The target is a PemK/MazF family toxin from a type II toxin-antitoxin system of Caulobacteraceae.

Target sequence: MHYKPPLLLKSVPRFGQVYWCDFSISNVLPEFDDVHPAVVIRSGQKLDRPHLVVPMTTVDHTGDVYAHALTRNPNPKKPNLPSWVVCHHIYTVASERLRPMTDIYGHPRFPVLGDGDMHEIGKRVRRALHRIMEASLTLPPDLPREEP

Starting design, a 73-residue minibinder: SKELRKFLKKLAKDPDYAEVAQKAVDEVLKMSDADKQRVKQELFELIDDPDPDISNEALILLVQILNEMIKNQ

Backbone model:
Amino acid sequence: MHYKPPLLLKSVPRFGQVYWCDFSISNVLPEFDDVHPAVVIRSGQKLDRPHLVVPMTTVDHTGDVYAHALTRNPNPKKPNLPSWVVCHHIYTVASERLRPMTDIYGHPRFPVLGDGDMHEIGKRVRRALHRIMEASLTLPPDLPREEP
Amino acid sequence: SKELRKFLKKLAKDPDYAEVAQKAVDEVLKMSDADKQRVKQELFELIDDPDPDISNEALILLVQILNEMIKNQ
């Protein structure tokens, strides 16, 4: 069993919600080897099940066909800081890796991305899945059609 | 497939989820390339299943399989 931080969530993460996610104990690229915001793209439906997330970053991803620039930063402390979702970094995470975002008064917040942002994220996740599926494909040459 | 749908439905409610899910991933990784591709494609088609017990588990399992295959390349 992998190291497990304490569970801080009291409710199941839901589609479109944004959490702080601890990537430091996964095989994430160095830019995601610590705590980053992440958006839930699939709920495991229970706190003891894994959830599917994609990470967020403030690093500029202009020109990245798998990244989506958010219309608004969901971080309550930094709403005007530009933010991107990197949709080809798709992770399964335990609820213990997720922590609520907090406002400037320390109160927990559960921001939900708007429908437009979630639509753009969904398109990019599907594009990434399609690319990953194709990368493992070895196609034979066209074969002559057999006649019965 | 019908068998895969049945497996995913049971997995969604299984109290030994982590062990059963990991065993399934390990079994897929041992398959021939043709069988791996077939399972991946079947899971990919099931991510749109109207039953959330099936669609959610299909996507989670597919992502786990894909991530393990990338790590082993």
């Amino acid at each position: 069993m992998h190291y497990k931080p304490p569970l801080l969530l009291k409710s199941v993460p839901r589609f479109g919600q944004v959490y702080w996610c601890d990537f430091s104990i996964s095989n994430v690229l160095p830019e995601f080897d610590d705590v980053h915001p992440a958006v839930v793209i699939r709920s495991g439906q229970k706190l003891d099940r894994p959830h599917l997330v994609v990470p967020m970053t403030t690093v500029d991803h202009t020109g990245d066909v798998y990244a989506h620039a958010l219309t608004r930063n969901p971080n309550p402390k930094k709403p005007n800081l530009p933010s991107w979702v990197v949709c080809h970094h798709i992770y399964t995470v335990a609820s213990e890796r997720l922590r609520p975002m907090t406002d400037i008064y320390g109160h927990p917040r559960f921001p939900v991305l708007g429908d437009g942002d979630m639509h753009e994220i969904g398109k990019r996740v599907r594009r990434a899945l399609h690319r990953i599926m194709e990368a493992s494909l070895t196609l034979p040459p066209d074969l002559p059609r057999e006649e019965p | 497939s019908k068998e895969l749908r049945k497996f995913l439905k049971k997995l969604a409610k299984d109290p030994d989820y982590a062990e059963v899910a990991q065993k399934a991933v390990d079994e897929v990784l041992k398959m021939s390339d043709a069988d791996k591709q077939r399972v991946k494609q079947e899971l990919f088609e099931l991510i749109d299943d109207p039953d959330p017990d099936i669609s959610n588990e299909a996507l989670i399992l597919l992502v786990q399989i894909l991530n393990e295959m990338i790590k082993n390349q």

The site on the target spans a helical face (R126, L129, H130, I132, M133, S136, L137), strand residues including R42, L52 and T92, and loops carrying R49, P50 and I90. Every structure and binding outcome described here comes from computational prediction, not from measurement. Each trial alters the running best, initially the starting design, and its mutations are carried forward only if they improve on it.

Trial 1. What follows from mutating F to N at position 44 and I to R at position 47, both in the binder's helix 3?

Result: Predicted affinity decreases. F44 rested against the target's L129, H130 and M133, while I47 grazed its R126. The variant cannot be placed reliably, so blaming lost hydrophobic packing is only an inference.

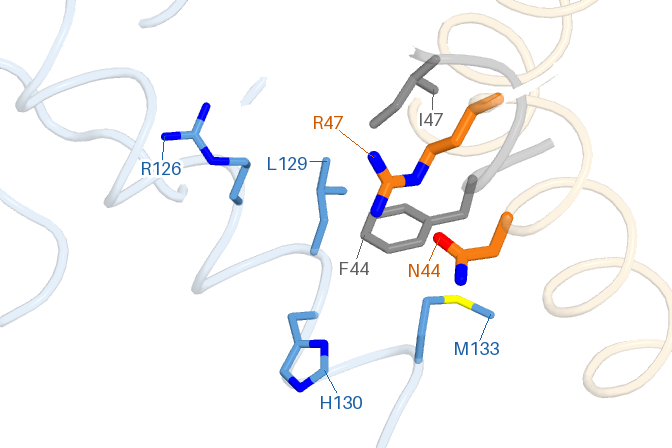
F to N at position 44 and I to R at position 47, with old side chains gray, new ones orange, and target R126, L129, H130 and M133 blue. Only one of the repeated predictions is pictured each time, with dashes for its possible hydrogen bonds; only those that persist from model to model count as bonds in the text.

Trial 2. How does the design fare with K to R at position 13, in helix 1, and V to E at position 63, in helix 4?

Result: The predicted effect is negative, and no dependable binding mode emerges. K13 only brushed target R49, whereas V63 lay against target L52 and I90, hydrophobic neighbours that probably suit a carboxylate poorly.

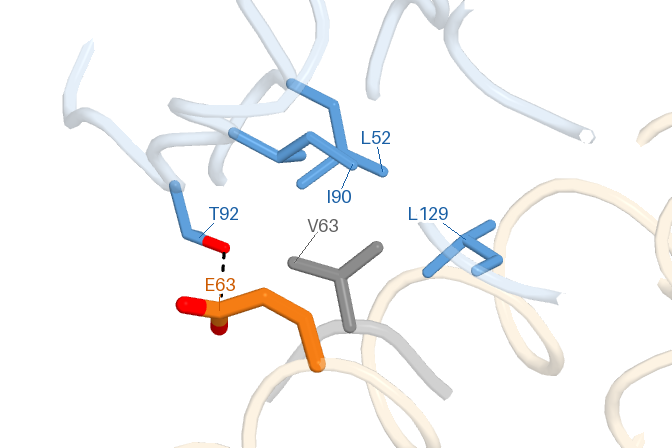
V to E at position 63, with target L52, I90, T92 and L129.

Trial 3. What about three mutations in helix 4: L to Q at position 59, L to Y at position 66 and K to I at position 71?

Result: Together they are expected to reduce affinity. L59 contacted target R42 and L52, L66 contacted target I132 and M133, and K71 hardly reached target N27. Making two packing residues more polar may be costly, but the new arrangement is uncertain.

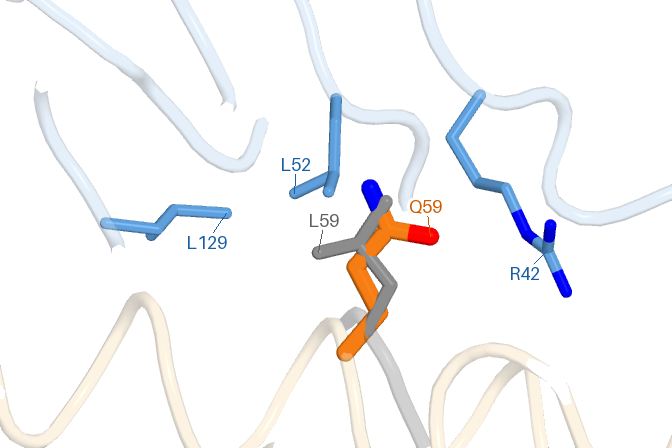
L to Q at position 59, with target R42, L52 and L129.

Trial 4. What is the effect of V to I at position 63 with Q to F at position 64?

Result: Predicted affinity decreases. V63 sat against target L52 and I90, and Q64 against target T92. Both replacements are larger and might crowd this surface, though there is no trustworthy model of the complex to confirm it.

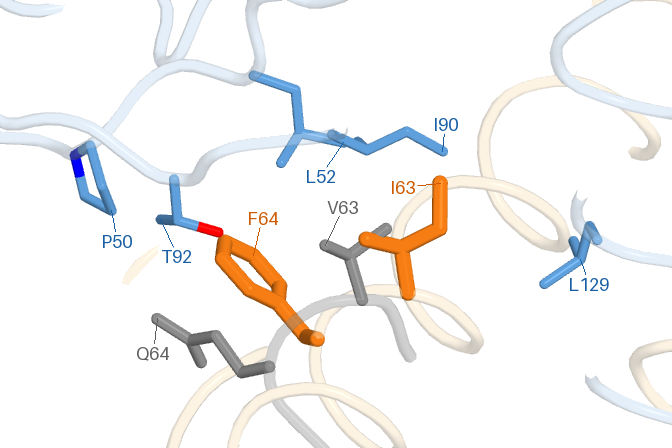
V to I at position 63 and Q to F at position 64, with target L52, I90 and T92.

Trial 5. What does I to A at position 60, in helix 4, do alone?

Result: It is expected to reduce affinity. I60 packed against target L52, and with alanine the binder's placement becomes unclear. A methyl group is probably too short to supply that hydrophobic contact.

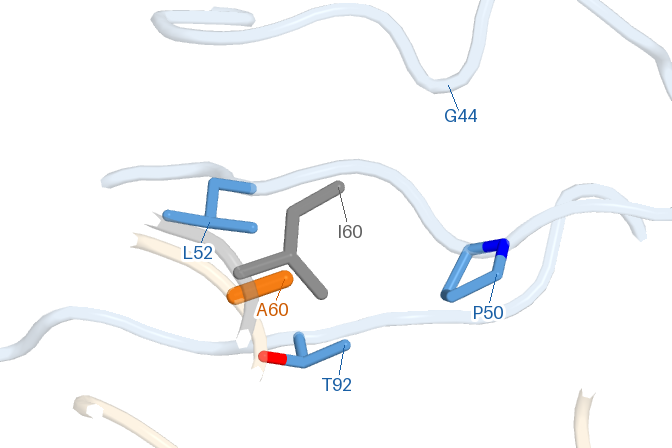
I to A at position 60, with target P50, L52 and T92.

Trial 6. What does L to A at position 59, in the same helix, do alone?

Result: Predicted affinity increases greatly, making this the running best. Leucine touched target R42 and L52, while alanine keeps only R42. That arginine gives up its hydrogen bond to binder N56 and bonds instead to the backbone of binder I47 and S55. Removing bulk plausibly gives it room to reach them.

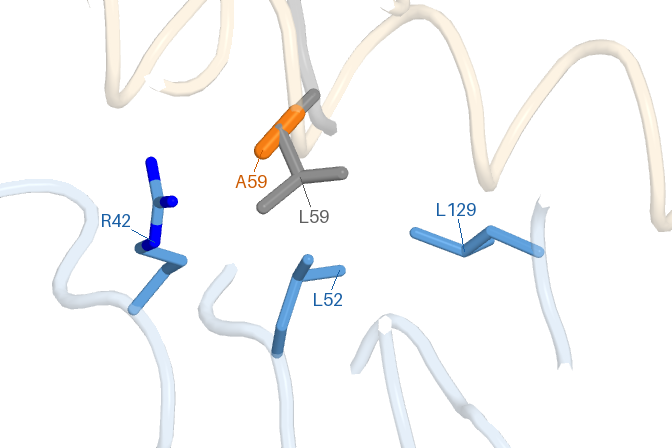
L to A at position 59, with target R42, L52 and L129.

Trial 7. What comes of A to D at position 12, F to L at position 44 and V to Y at position 63?

Result: The predicted effect is strongly negative. The backbone of A12, in helix 1, bonded to target R49, F44 covered the target's helical face, and V63 met target L52, I90 and T92. Tyrosine may not fit in valine's space, but without a credible pose the cause stays open.

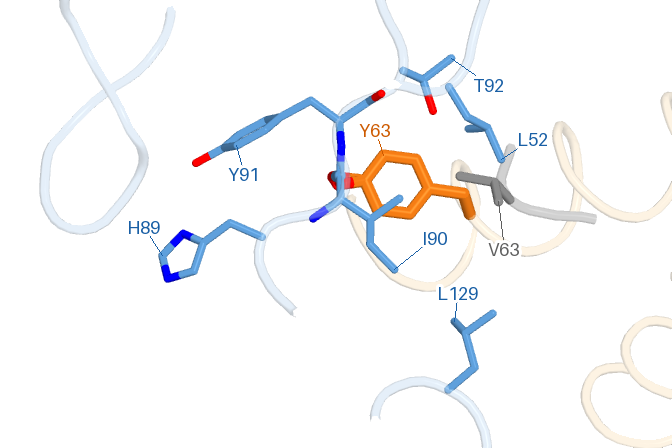
V to Y at position 63, with target L52, I90, Y91 and T92.

Trial 8. How does Q to L at position 37, in helix 3, affect the design?

Result: Predicted affinity decreases. Both side chains lie against target L137, so the contacts do not explain the difference. Pairing one leucine with another is not automatically a gain.

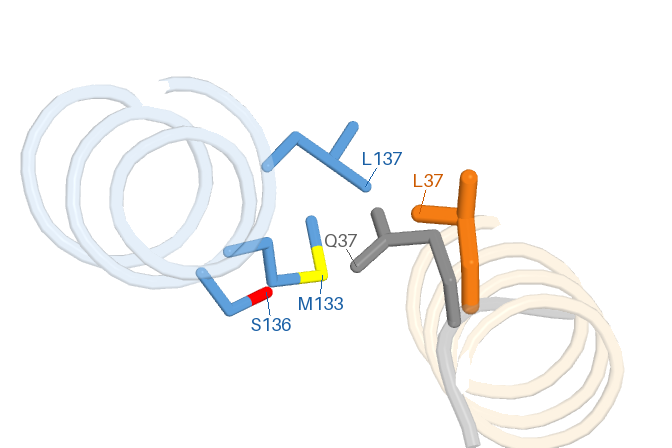
Q to L at position 37, with target M133, S136 and L137.

Trial 9. What happens with Y to D at position 17, Q to V at position 37 and N to Y at position 56?

Result: This set is expected to reduce affinity sharply. In helix 2, D17 trades the ring's packing on target R49 and P50 for a salt bridge to R49, which binder E57 also forms. V37 retains contact with target L137. In helix 4, where asparagine made only glancing contact, Y56 covers target S43 and G44 and hydrogen-bonds to the P50 backbone.

Binder D14 and S55 lose their backbone bonds to target R49 and R42 respectively, and A59 leaves R42. The new salt bridges apparently cannot offset the losses.

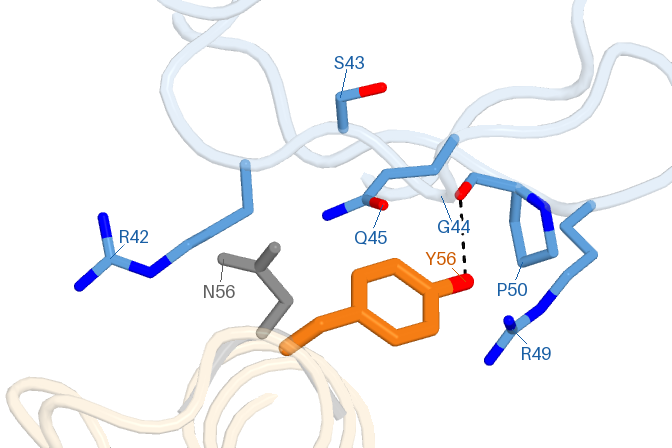
N to Y at position 56, with target S43, G44, R49 and P50.

Trial 10. What does I to R at position 47 do by itself?

Result: Predicted affinity decreases steeply, and the binder has no well-defined placement. The backbone of I47 hydrogen-bonded to target R42. An arginine here would sit near both R42 and R126 of the target, so charge repulsion is a reasonable explanation.

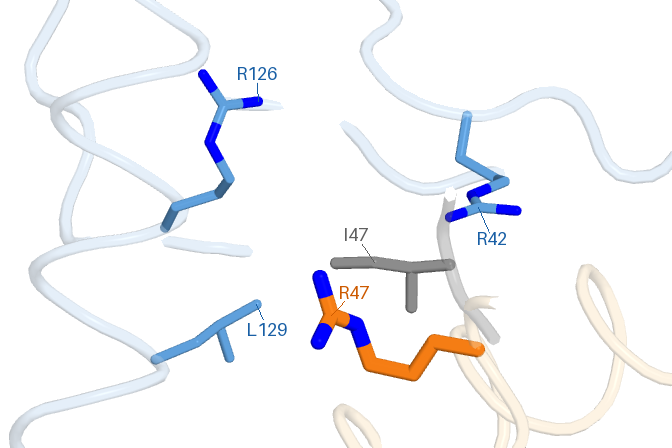
I to R at position 47, with target R42, R126 and L129.

Trial 11. What follows from A to G at position 12, A to N at position 18 and K to A at position 40?

Result: The predicted effect is positive, and all three join the running best. G12 preserves the backbone bond to target R49. N18, in helix 2, skims target D48 and P50, where alanine had no steady contact. In helix 3, A40 only grazes target M133, on which lysine packed, but binder Q41 now packs there and binder M69 reaches target L137. Removing a long, charged side chain may help these surfaces meet, although no single mutation can be credited.

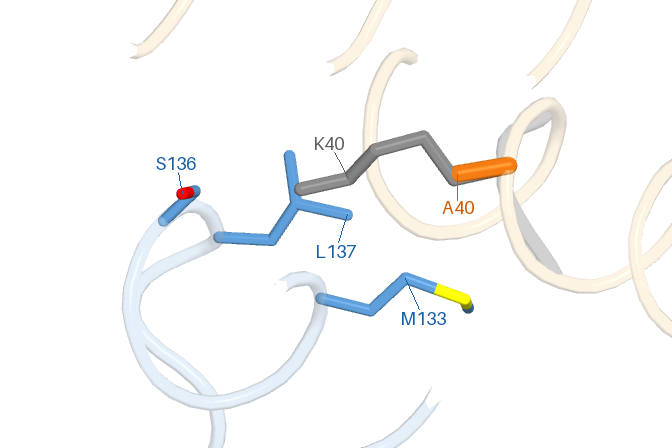
K to A at position 40, with target M133, S136 and L137.

Trial 12. What happens with Y to F at position 17 and N to Y at position 56?

Result: The pair is expected to enhance affinity and is carried forward. F17 keeps the ring against target R49 and P50. Y56 replaces asparagine's faint contacts with packing on target S43 and G44 and a hydrogen bond to the P50 backbone. Binder D48 gains a salt bridge to target R42 as A59 loses touch with it, I60 meets target T92, and A40 takes over target M133 from Q41. Since Y56 also appeared in trial 9, its companions there probably caused that decline.

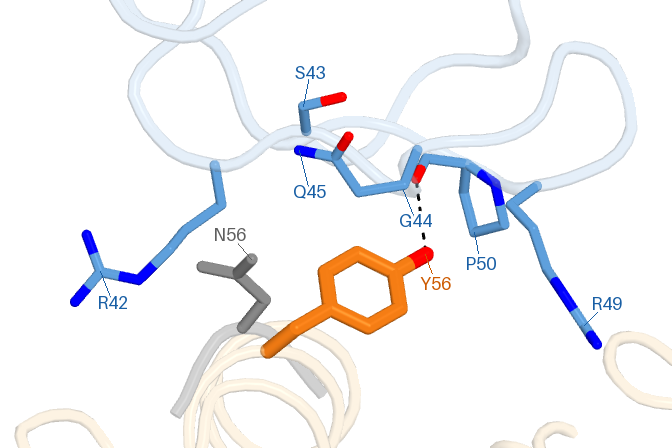
N to Y at position 56, with target R42, S43, G44 and P50.

Trial 13. How does the design respond to Y to L at position 56?

Result: Predicted affinity decreases greatly. Leucine still covers target S43 and G44 and adds Q45, but has no hydroxyl to bond with the P50 backbone. Also lost are binder D48's salt bridge to target R42 and Q64's hydrogen bond to target T92. Packing alone seems insufficient here.

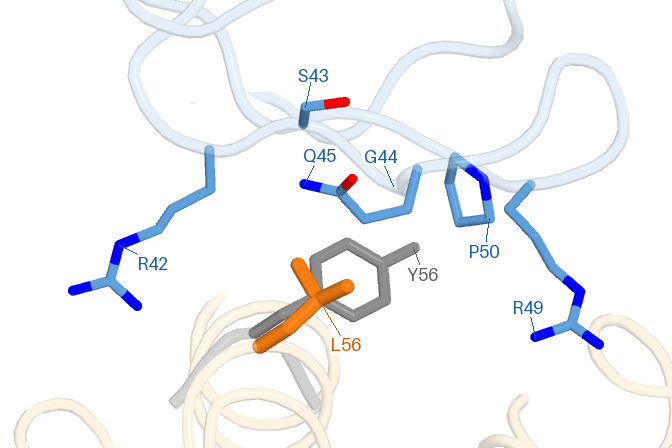
Y to L at position 56, with target S43, G44, Q45 and P50.

Trial 14. What about K to I at position 36, in helix 3, with V to I at position 63?

Result: The predicted effect is strongly negative. Position 36 scarcely reaches target L137 either way. I63 keeps target L52, I90 and T92 but loses Y91, while A40's packing on target M133 and binder D48's bridge to target R42 disappear. As in trial 4, isoleucine may be too bulky, though neither trial isolates it.

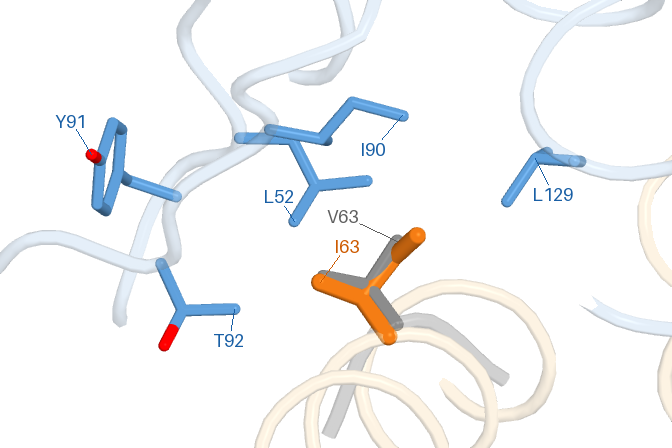
V to I at position 63, with target L52, I90, Y91 and T92.

Trial 15. What comes of F to Y at position 17, K to T at position 36 and L to F at position 66?

Result: These mutations are expected to reduce affinity. Y17 packs as phenylalanine did, and T36 drops a marginal contact with target L137. F66 adds target L129 to I132 and M133, and Q41 regains M133, but binder I70 leaves I132 and Q64 loses its bond to target T92. The ring at 66 may unsettle its neighbours in helix 4.

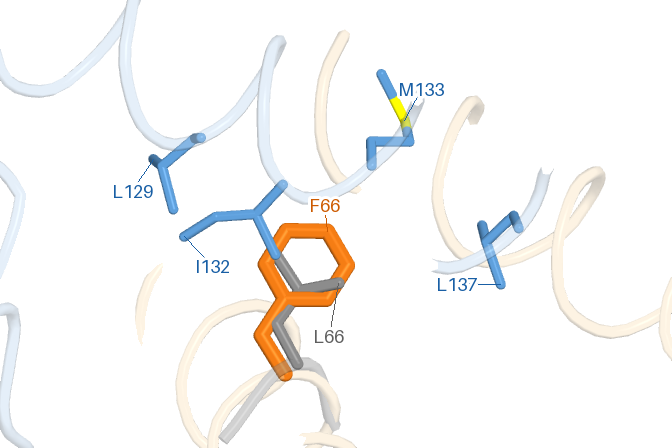
L to F at position 66, with target L129, I132 and M133.

Trial 16. What is the effect of F to Y at position 44 with I to H at position 60?

Result: Predicted affinity decreases sharply, and the binder shifts. Y44 adds target R126 to phenylalanine's contacts, while H60 keeps target T92 but loses P50. Binder A40, I47 and Y56 gain packing, yet V63 leaves target Y91 and T92, and binder D48's bridge to target R42 breaks. Either more polar side chain could be driving the displacement.

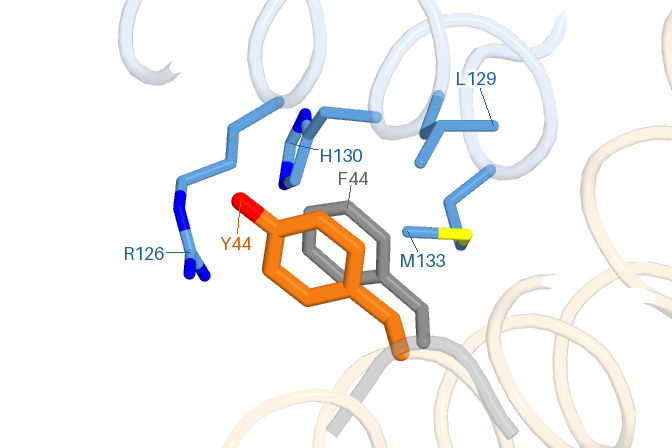
F to Y at position 44, with target R126, L129, H130 and M133.

Trial 17. How does the design fare with F to Y at position 17 and A to L at position 40?

Result: Predicted affinity is essentially unchanged, so the running best stands. Y17 stays on target R49 and P50, and L40 reaches target L137 as well as M133. Binder K36 and I60 gain packing on target L137 and H51 respectively, perhaps balancing the hydrogen bonds lost by binder D14 and Q64.

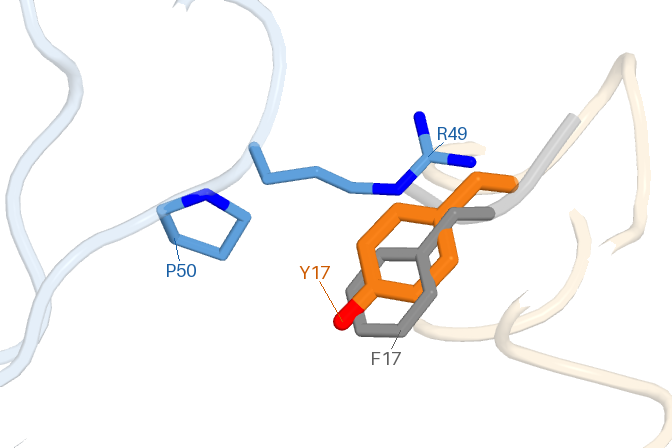
F to Y at position 17, with target R49 and P50.

Trial 18. What follows from F to W at position 17, F to S at position 44 and N to L at position 67?

Result: A large decrease in affinity is predicted. W17 maintains contact with target R49 and P50, but S44 holds only target M133, giving up L129 and H130. In helix 4, L67 cannot make asparagine's hydrogen bond to the backbone of target I90 and has no lasting contact. Packing also rearranges around binder A40, Y56, I60 and V63. Positions 44 and 67 are the likelier causes, but their effects cannot be separated.

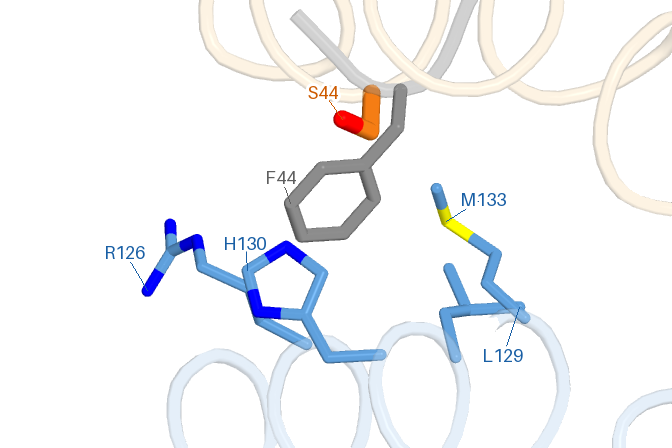
F to S at position 44, with target L129, H130 and M133.

The best design overall comes from trial 12, with predicted affinity far above that of the start. It carries A to G at position 12, Y to F at position 17, A to N at position 18, K to A at position 40, N to Y at position 56 and L to A at position 59.

Final sequence: SKELRKFLKKLGKDPDFNEVAQKAVDEVLKMSDADKQRVAQELFELIDDPDPDISYEAAILLVQILNEMIKNQ

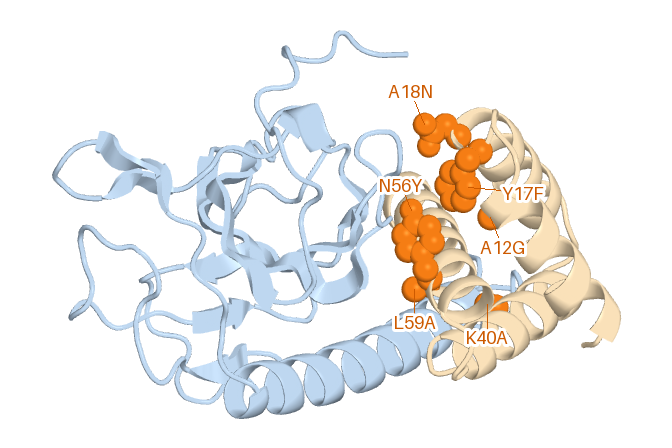
The final complex, with the target pale blue, the binder pale orange and side chains that differ from the start as orange spheres.

Against this target, the predictions favor closely fitted hydrophobic packing from binder helices 3 and 4: phenylalanine at 44 against target L129, H130 and M133, isoleucine at 60 against P50 and T92, valine at 63 against L52 and I90 to T92, and leucine at 66 against I132 and M133. The clearest single-residue lessons are a small alanine at 59, which appears to leave room for target R42, and a tyrosine at 56 that both packs and hydrogen-bonds.

Around this core, the favored design has an aromatic ring at 17 against target R49 and P50, backbone bonds from 12 and 14 to R49, an aspartate at 48 bridging target R42 and R126, and amides at 64 and 67 bonding to target T92 and I90. Position 40 appears to accept alanine or leucine, while 37 does better with glutamine than leucine. The predictions argue against arginine at 47, leucine at 56 and alanine at 60. Less certainly, because these mutations came in combinations, they also discourage replacing F44, V63, L66 or N67, or removing the ring at 17.